Target sequence, the ribosomal subunit interface protein of Bradyrhizobium (possibly a single domain of it): MLIDVRTDGNVEAGEQLSQDVKASLHAVLHRYEDQVRRIDVQLSDAVSHKPSHDDKSCKIEVHRDGGEPIVAAHQDSFMEQAVRGAVHKLKRALDHAFGKEAVSDQLRDHR

Starting antibody Fv: VH: QITLKESGPTLVKPTQTLTLTCTVSGFSVASSYVHWIRQPPGKALEWLGVISSSGKTVYNAAFMSRLTITKDNSKNQVVLTMNNMDPVDTATYYCARPGKFTPAFLYWGQGTLVTVSS VL: DIQMTQSPSSLSASVGDRVTITCKASQDIWEFLAWYQQKPGKAPKLLIYDASNRHTGVPDRFSGSGYGTDFTFTISSLQPEDIATYFCQQDLDKPLTFGQGTKLEIK

Predicted complex (target, then binder):
Amino acid sequence: MLIDVRTDGNVEAGEQLSQDVKASLHAVLHRYEDQVRRIDVQLSDAVSHKPSHDDKSCKIEVHRDGGEPIVAAHQDSFMEQAVRGAVHKLKRALDHAFGKEAVSDQLRDHR
Amino acid sequence: QITLKESGPTLVKPTQTLTLTCTVSGFSVASSYVHWIRQPPGKALEWLGVISSSGKTVYNAAFMSRLTITKDNSKNQVVLTMNNMDPVDTATYYCARPGKFTPAFLYWGQGTLVTVSS
Amino acid sequence: DIQMTQSPSSLSASVGDRVTITCKASQDIWEFLAWYQQKPGKAPKLLIYDASNRHTGVPDRFSGSGYGTDFTFTISSLQPEDIATYFCQQDLDKPLTFGQGTKLEIK
Repeated sequence: MLIDVRTDGNVEAGEQLSQDVKASLHAVLHRYEDQVRRIDVQLSDAVSHKPSHDDKSCKIEVHRDGGEPIVAAHQDSFMEQAVRGAVHKLKRALDHAFGKEAVSDQLRDHR
Repeated sequence: QITLKESGPTLVKPTQTLTLTCTVSGFSVASSYVHWIRQPPGKALEWLGVISSSGKTVYNAAFMSRLTITKDNSKNQVVLTMNNMDPVDTATYYCARPGKFTPAFLYWGQGTLVTVSS
Repeated sequence: DIQMTQSPSSLSASVGDRVTITCKASQDIWEFLAWYQQKPGKAPKLLIYDASNRHTGVPDRFSGSGYGTDFTFTISSLQPEDIATYFCQQDLDKPLTFGQGTKLEIK
């Protein structure tokens, strides 16, 4: 499973952040490894002219055989939390698309 | 072993500035987030703010005008400064660290009670 | 700011009882909710994160559930050492906010 982490010119993404993002995605996606070809992660930091709480963005695209890419995105004031939110949304979208958590999805739907 | 410990004065007079130091061990403040949280006696916890690994800060708007969080990577310390203290600011002050990629606070200092009285 | 409303504010139960505490968020927080135990004079201890995940070493009698705005914390069989105050906390948006707590006593 190939994971590519990219940043725009405003993001001060150290090698550690890139490694942590990859580790987080591996932990969530290991059960779908055979169904996922590539994961593209875009980390962005909007240039702020005024203080902003949610200027960090993480967008994740999961490329698979036989379907549209699965996309999840989240914003936060901290990049690590933008990543956490995007990974959370991605996990739910993958569980729905691949049916690995069908019982859990049905329970959440009956809420 | 990851630890955090708050230190500083336990008694402050109204209008004075409070300075508390969080000394951490088992991790680096250069690679983690450290939060400050307080608990007035018998009341709910109140989140004050956070300093990131890169030194960026986010403050609770209710305290933003008088709150500063800084850090010293070489000493592995985070410093809380709160101006213009008032008796309503009497609380136990904690520094805390979340787990990686979860904001749930896994690691807490023991806390220090700061009393603000004339 | 996201307000966390916890109920009941206090609860008295016998050893072996099932205890249920609820937490309601003023807006959708997905599962980004934690539960803490706090004993007098001590810092909070994390029990549950992401609404339903027990932290390592937390006994099986503690559980959490919920999604969106309505969350439940359960102790399946109350033990004497469970006397404490319990708090929920949302961790979706800043400022991070806590419930006012539920004081649990043994009668």

The site centred on the target helix carrying Glu80, Arg84 and His88, together with nearby Asp76 and Phe78 and a second helical stretch around Asp20. Antibody residues are marked HC (heavy chain) or LC (light chain) and numbered sequentially along each chain; unmarked residues belong to the target. All structures and changes in binding were computed, and none was checked by experiment.

## Step 1: HC 33 and 53

HC tyrosine 33 to phenylalanine, with HC serine 53 to tyrosine, gave stronger predicted binding than the starting design. HC Phe33 kept the packing against Phe78 and also met Glu80, while HC Tyr53 hydrogen-bonded to Glu80 from a position that had lacked a stable contact. HC Lys56 additionally engaged Phe78 and the Ser77 backbone. The two contributions could not be separated here, and both mutations were carried forward in the current lead.

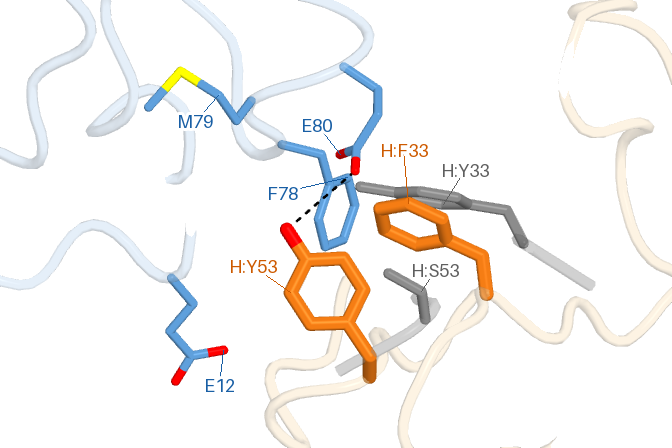
HC tyrosine 33 to phenylalanine and serine 53 to tyrosine near Phe78 and Glu80, with old side chains gray, new ones orange and target residues blue. Throughout, dashed lines are the polar contacts of just the one model drawn; only those that persist from model to model count as bonds in the text.

## Step 2: HC 100 and LC 50

The modelled interaction became much weaker with HC lysine 100 to glutamate and LC aspartate 50 to tyrosine. In the current lead, HC Lys100 grazed Gln16 and Asp20, and LC Asp50 formed a salt bridge with Arg84. The variant could not be placed reliably; repulsion from Asp20, loss of the bridge or both may have been responsible.

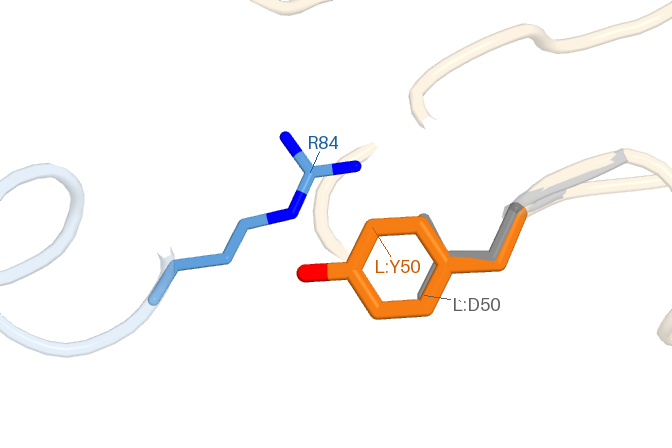
LC aspartate 50 to tyrosine beside Arg84, overlaid on the current lead's pose.

## Step 3: HC 54 and LC 32

HC serine 54 to histidine plus LC phenylalanine 32 to histidine was expected to hurt greatly. HC Ser54 had no lasting contact, whereas LC Phe32 lay against Arg84 and His88. No dependable binding mode emerged, perhaps because a smaller, more polar ring packed poorly there, although neither mutation was isolated.

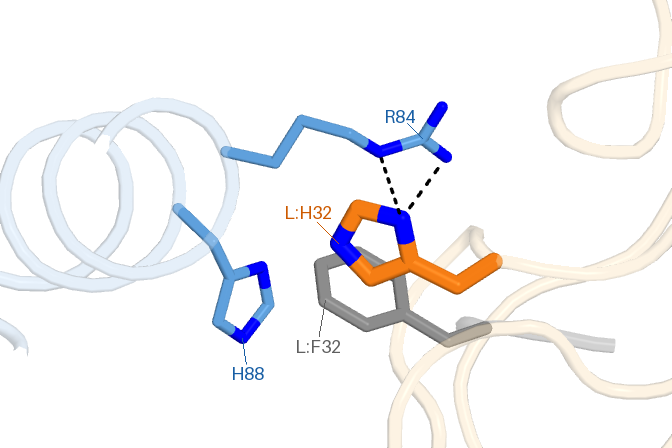
LC phenylalanine 32 to histidine beside Arg84 and His88.

## Step 4: LC 94

Predicted binding was far weaker after mutation of LC lysine 94 to leucine. The lysine had paired with Asp76 and rested against Phe78. Leucine offers hydrophobic surface but no charge, so the missing salt bridge may explain why the variant found no convincing orientation.

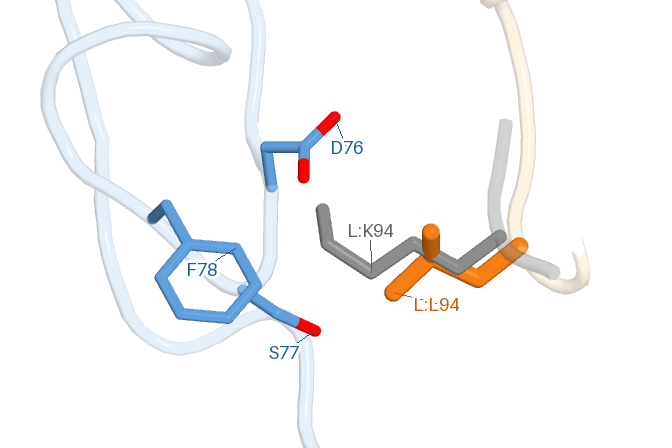
LC lysine 94 to leucine near Asp76 and Phe78.

## Step 5: LC 30

LC tryptophan 30 to phenylalanine weakened the modelled interaction. The indole had spanned His88 and Lys89, but the smaller ring reached only Lys89. LC Tyr67 also lost contact with His88, and a new contact between LC Phe32 and Gly85 apparently did not compensate.

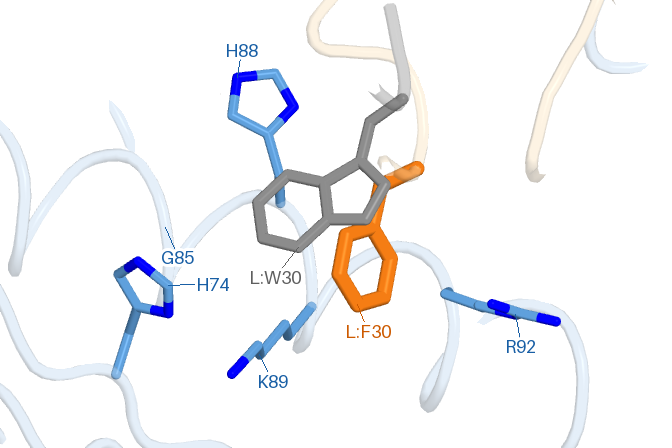
LC tryptophan 30 to phenylalanine near His88 and Lys89.

## Step 6: HC 56 and LC 32

Together, HC lysine 56 to tyrosine and LC phenylalanine 32 to aspartate made predicted binding much weaker. Despite lying near the target's own Lys56, HC Lys56 had formed a salt bridge with Asp55 and contacted Ser77 and Phe78. The mutations removed both its charge and the ring covering Arg84 and His88. Either loss could have left the complex poorly defined.

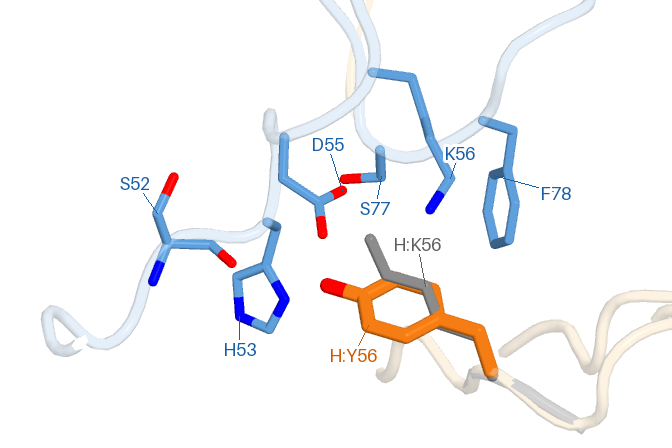
HC lysine 56 to tyrosine near target Asp55, Lys56, Ser77 and Phe78, overlaid on the current lead's pose.

## Step 7: HC 54 and LC 91

Combining HC serine 54 to isoleucine with LC aspartate 91 to proline was expected to hurt severely, and gave no reliable complex. HC Ser54 had no regular partner, but LC Asp91 had held Arg84 through a salt bridge and a backbone hydrogen bond. Proline may have distorted that loop, though an effect of the isoleucine could not be excluded.

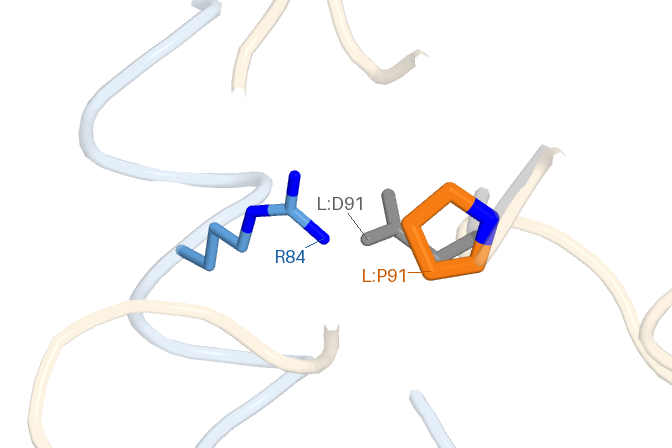
LC aspartate 91 to proline beside Arg84, overlaid on the current lead's pose.

## Step 8: LC 91

With LC aspartate 91 to serine, predicted binding was much stronger. Serine retained the backbone hydrogen bond to Arg84 and replaced the salt bridge with a side-chain hydrogen bond. HC Thr102 now met Arg84, and HC Phe101 reached Leu17 and Val21. Since LC Asp50 already supplied a countercharge, a small neutral partner may have let the HC loop settle more closely. This variant became the current lead.

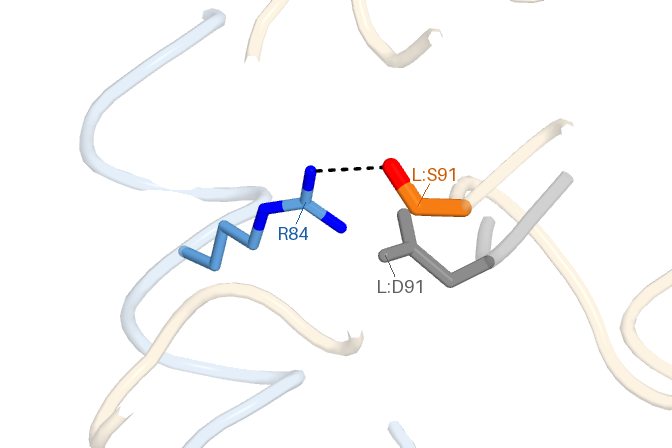
LC aspartate 91 to serine beside Arg84.

## Step 9: LC 31 and 94

LC glutamate 31 to leucine and LC lysine 94 to histidine jointly left the modelled interaction far weaker, with its geometry uncertain. Leucine could not reproduce the glutamate's hydrogen bond to His88, and a largely neutral histidine would probably pair poorly with Asp76. Their separate effects were not resolved.

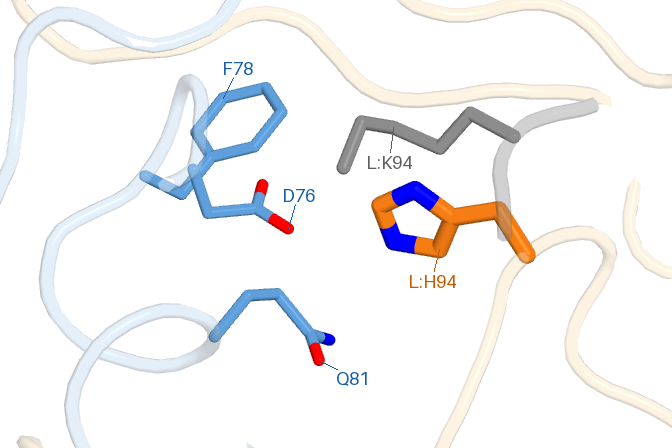
LC lysine 94 to histidine near Asp76, Phe78 and Gln81.

## Step 10: HC 57

HC threonine 57 to lysine left predicted binding essentially unchanged. Neither side chain made a persistent contact with the target, which probably explained the tolerance. The mutation was not kept.

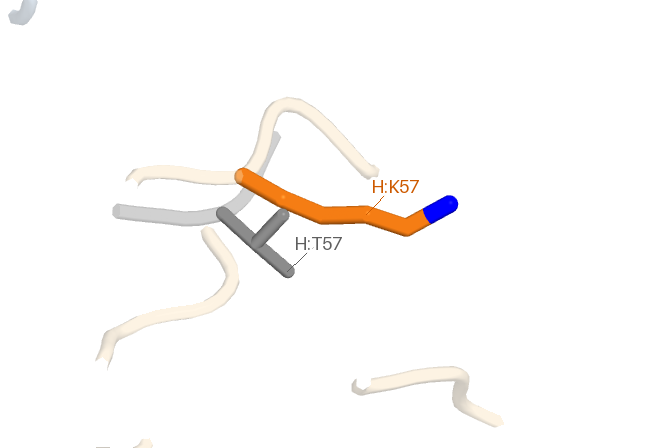
HC threonine 57 to lysine, with no target residue close enough to draw.

## Step 11: LC 30

Repeated in the current lead carrying LC Ser91, LC tryptophan 30 to phenylalanine was expected to hurt greatly. The tryptophan had rested on His88, and the variant had no trustworthy placement. This again suggested a need for the larger ring, but the contacts did not explain the heavier penalty than in step 5.

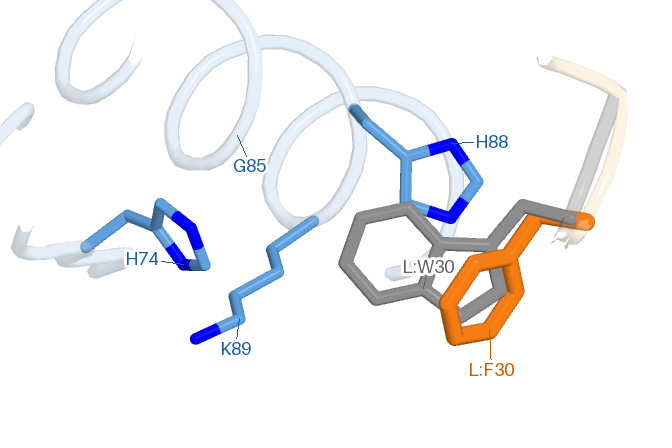
LC tryptophan 30 to phenylalanine near His88 and Lys89, overlaid on the current lead's pose.

## Step 12: LC 32

On its own, LC phenylalanine 32 to aspartate made predicted binding far weaker. The ring had covered Arg84 and His88, and no clear binding mode remained without it. Although an acid might seem suited to an arginine neighbour, this position appeared to need broad, nonpolar packing, consistent with steps 3 and 6.

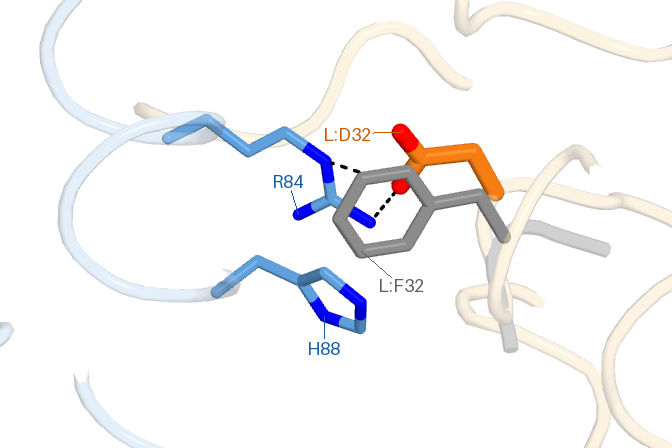
LC phenylalanine 32 to aspartate beside Arg84 and His88.

## Step 13: HC 50

Mutating HC valine 50 to tyrosine sharply weakened the modelled interaction. Valine had fitted against Phe78, which several antibody side chains surrounded. The bulkier tyrosine probably crowded this pocket, although the variant's placement was too uncertain to show it.

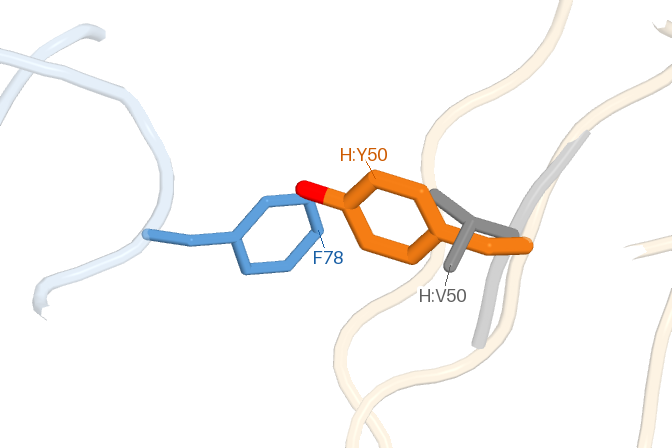
HC valine 50 to tyrosine beside Phe78, overlaid on the current lead's pose.

## Step 14: HC 101

After HC phenylalanine 101 to asparagine, predicted binding was much weaker, and no credible complex was obtained. The phenylalanine had bridged both helices, touching Leu17, Asp20, Val21, Ser24, Glu80 and Val83, while its backbone hydrogen-bonded to Gln81. A short polar amide presumably could not fill this partly hydrophobic groove.

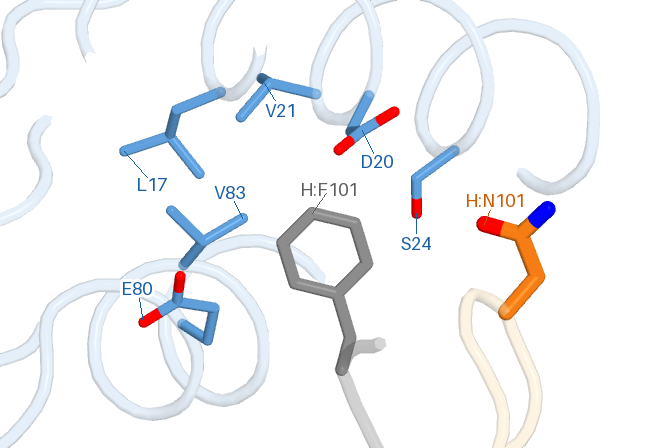
HC phenylalanine 101 to asparagine near Leu17, Val21 and Val83, overlaid on the current lead's pose.

## Step 15: HC 100 and LC 91

HC lysine 100 to arginine, with LC serine 91 to aspartate, was expected to hurt. Arginine preserved the salt bridges to Asp20 and Glu80 and added packing against Leu17 and Glu80. LC Asp91 regained its bridge to Arg84, but HC Thr102 lost contact with that residue and HC Phe101 lost its bond to Gln81. Step 8 pointed to the aspartate as the likelier cause; the arginine was not tested alone.

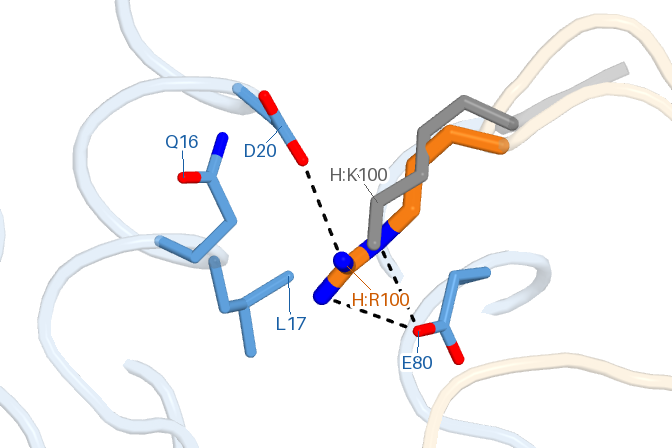
HC lysine 100 to arginine near Leu17, Asp20 and Glu80.

## Step 16: LC 94

LC lysine 94 to proline gave weaker predicted binding. Proline kept neither the Asp76 salt bridge nor the Phe78 packing, and LC Asp93 now lay near the similarly charged Asp76. This supported a role for positive charge here, though the contacts did not explain why proline cost less than leucine had in an earlier lead.

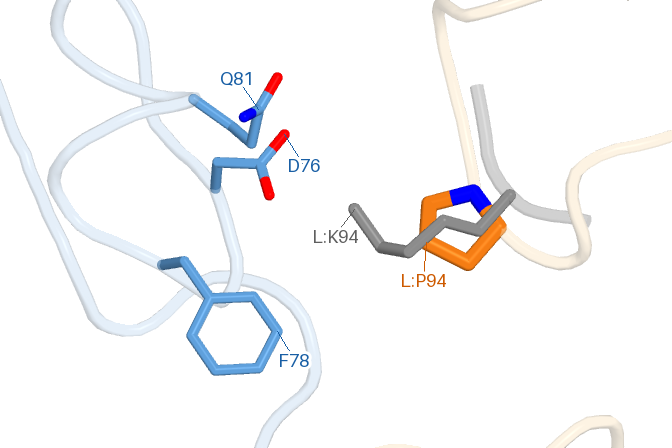
LC lysine 94 to proline near Asp76 and Phe78.

## Step 17: HC 33

Reverting HC phenylalanine 33 to tyrosine made the modelled interaction weaker. Both rings lay against Phe78 and Glu80, and the hydroxyl added a hydrogen bond to Glu80, but HC Phe101 no longer reached Leu17. The extra polar contact may have come at the expense of neighbouring packing.

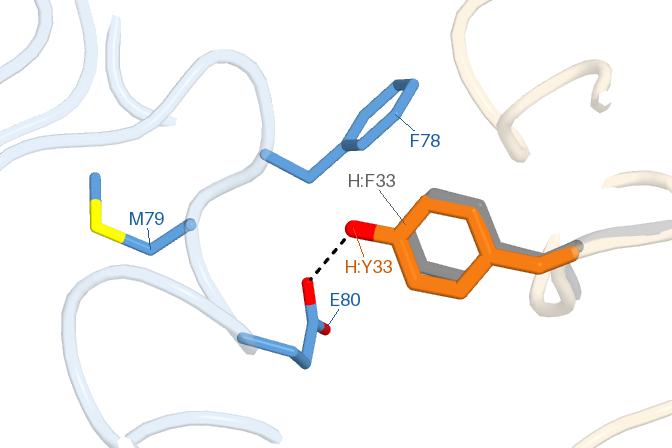
HC phenylalanine 33 to tyrosine near Phe78 and Glu80.

## Step 18: LC 50

LC aspartate 50 to histidine was expected to hurt severely. It removed the carboxylate that had paired with Arg84, and the antibody could not be positioned with confidence. In agreement with step 2, Arg84 appeared to need an acidic partner at this position.

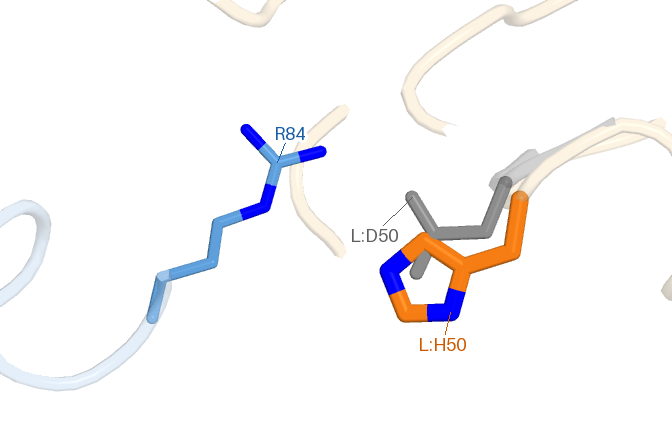
LC aspartate 50 to histidine beside Arg84, overlaid on the current lead's pose.

## Final design and site preferences

The best design was that of step 8, combining HC Phe33, HC Tyr53 and LC Ser91. Its predicted binding was much stronger than that of the starting antibody, and its interface was modelled with moderate confidence.

Final sequence: VH: QITLKESGPTLVKPTQTLTLTCTVSGFSVASSFVHWIRQPPGKALEWLGVISYSGKTVYNAAFMSRLTITKDNSKNQVVLTMNNMDPVDTATYYCARPGKFTPAFLYWGQGTLVTVSS VL: DIQMTQSPSSLSASVGDRVTITCKASQDIWEFLAWYQQKPGKAPKLLIYDASNRHTGVPDRFSGSGYGTDFTFTISSLQPEDIATYFCQQSLDKPLTFGQGTKLEIK

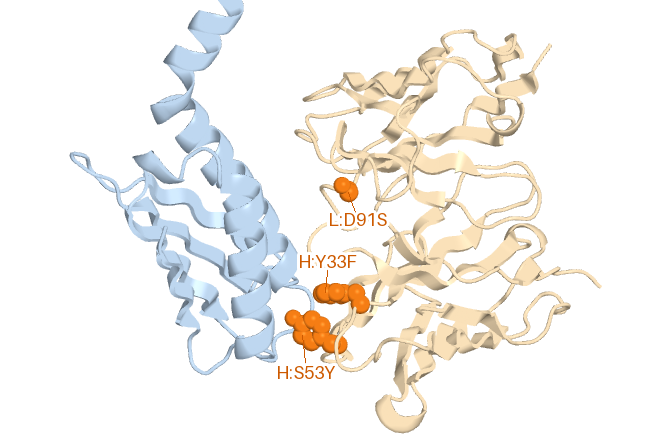
The final complex, with the target pale blue, the antibody pale orange and side chains that differ from the start as orange spheres.

The predictions favoured aromatic packing along the helices, with HC Phe101 in the groove between them, LC Phe32 over Arg84 and His88, and LC Trp30 against His88. Around Phe78 they preferred a compact valine at HC 50 and phenylalanine over tyrosine at HC 33. Arg84 was best served by an acid at LC 50 and a neutral serine at LC 91, and Asp76 by lysine at LC 94. HC Tyr53, HC Lys56, HC Lys100 and LC Glu31 supplied further polar contacts, but none was varied alone.

The models argued against smaller or more polar replacements for the aromatics on the helices, added bulk at HC 50, and removal of the charges at LC 50 and LC 94. They also disfavoured a second acid beside Arg84 at LC 91 and a hydroxyl at HC 33, each of which offered an attractive polar contact but came with less packing nearby.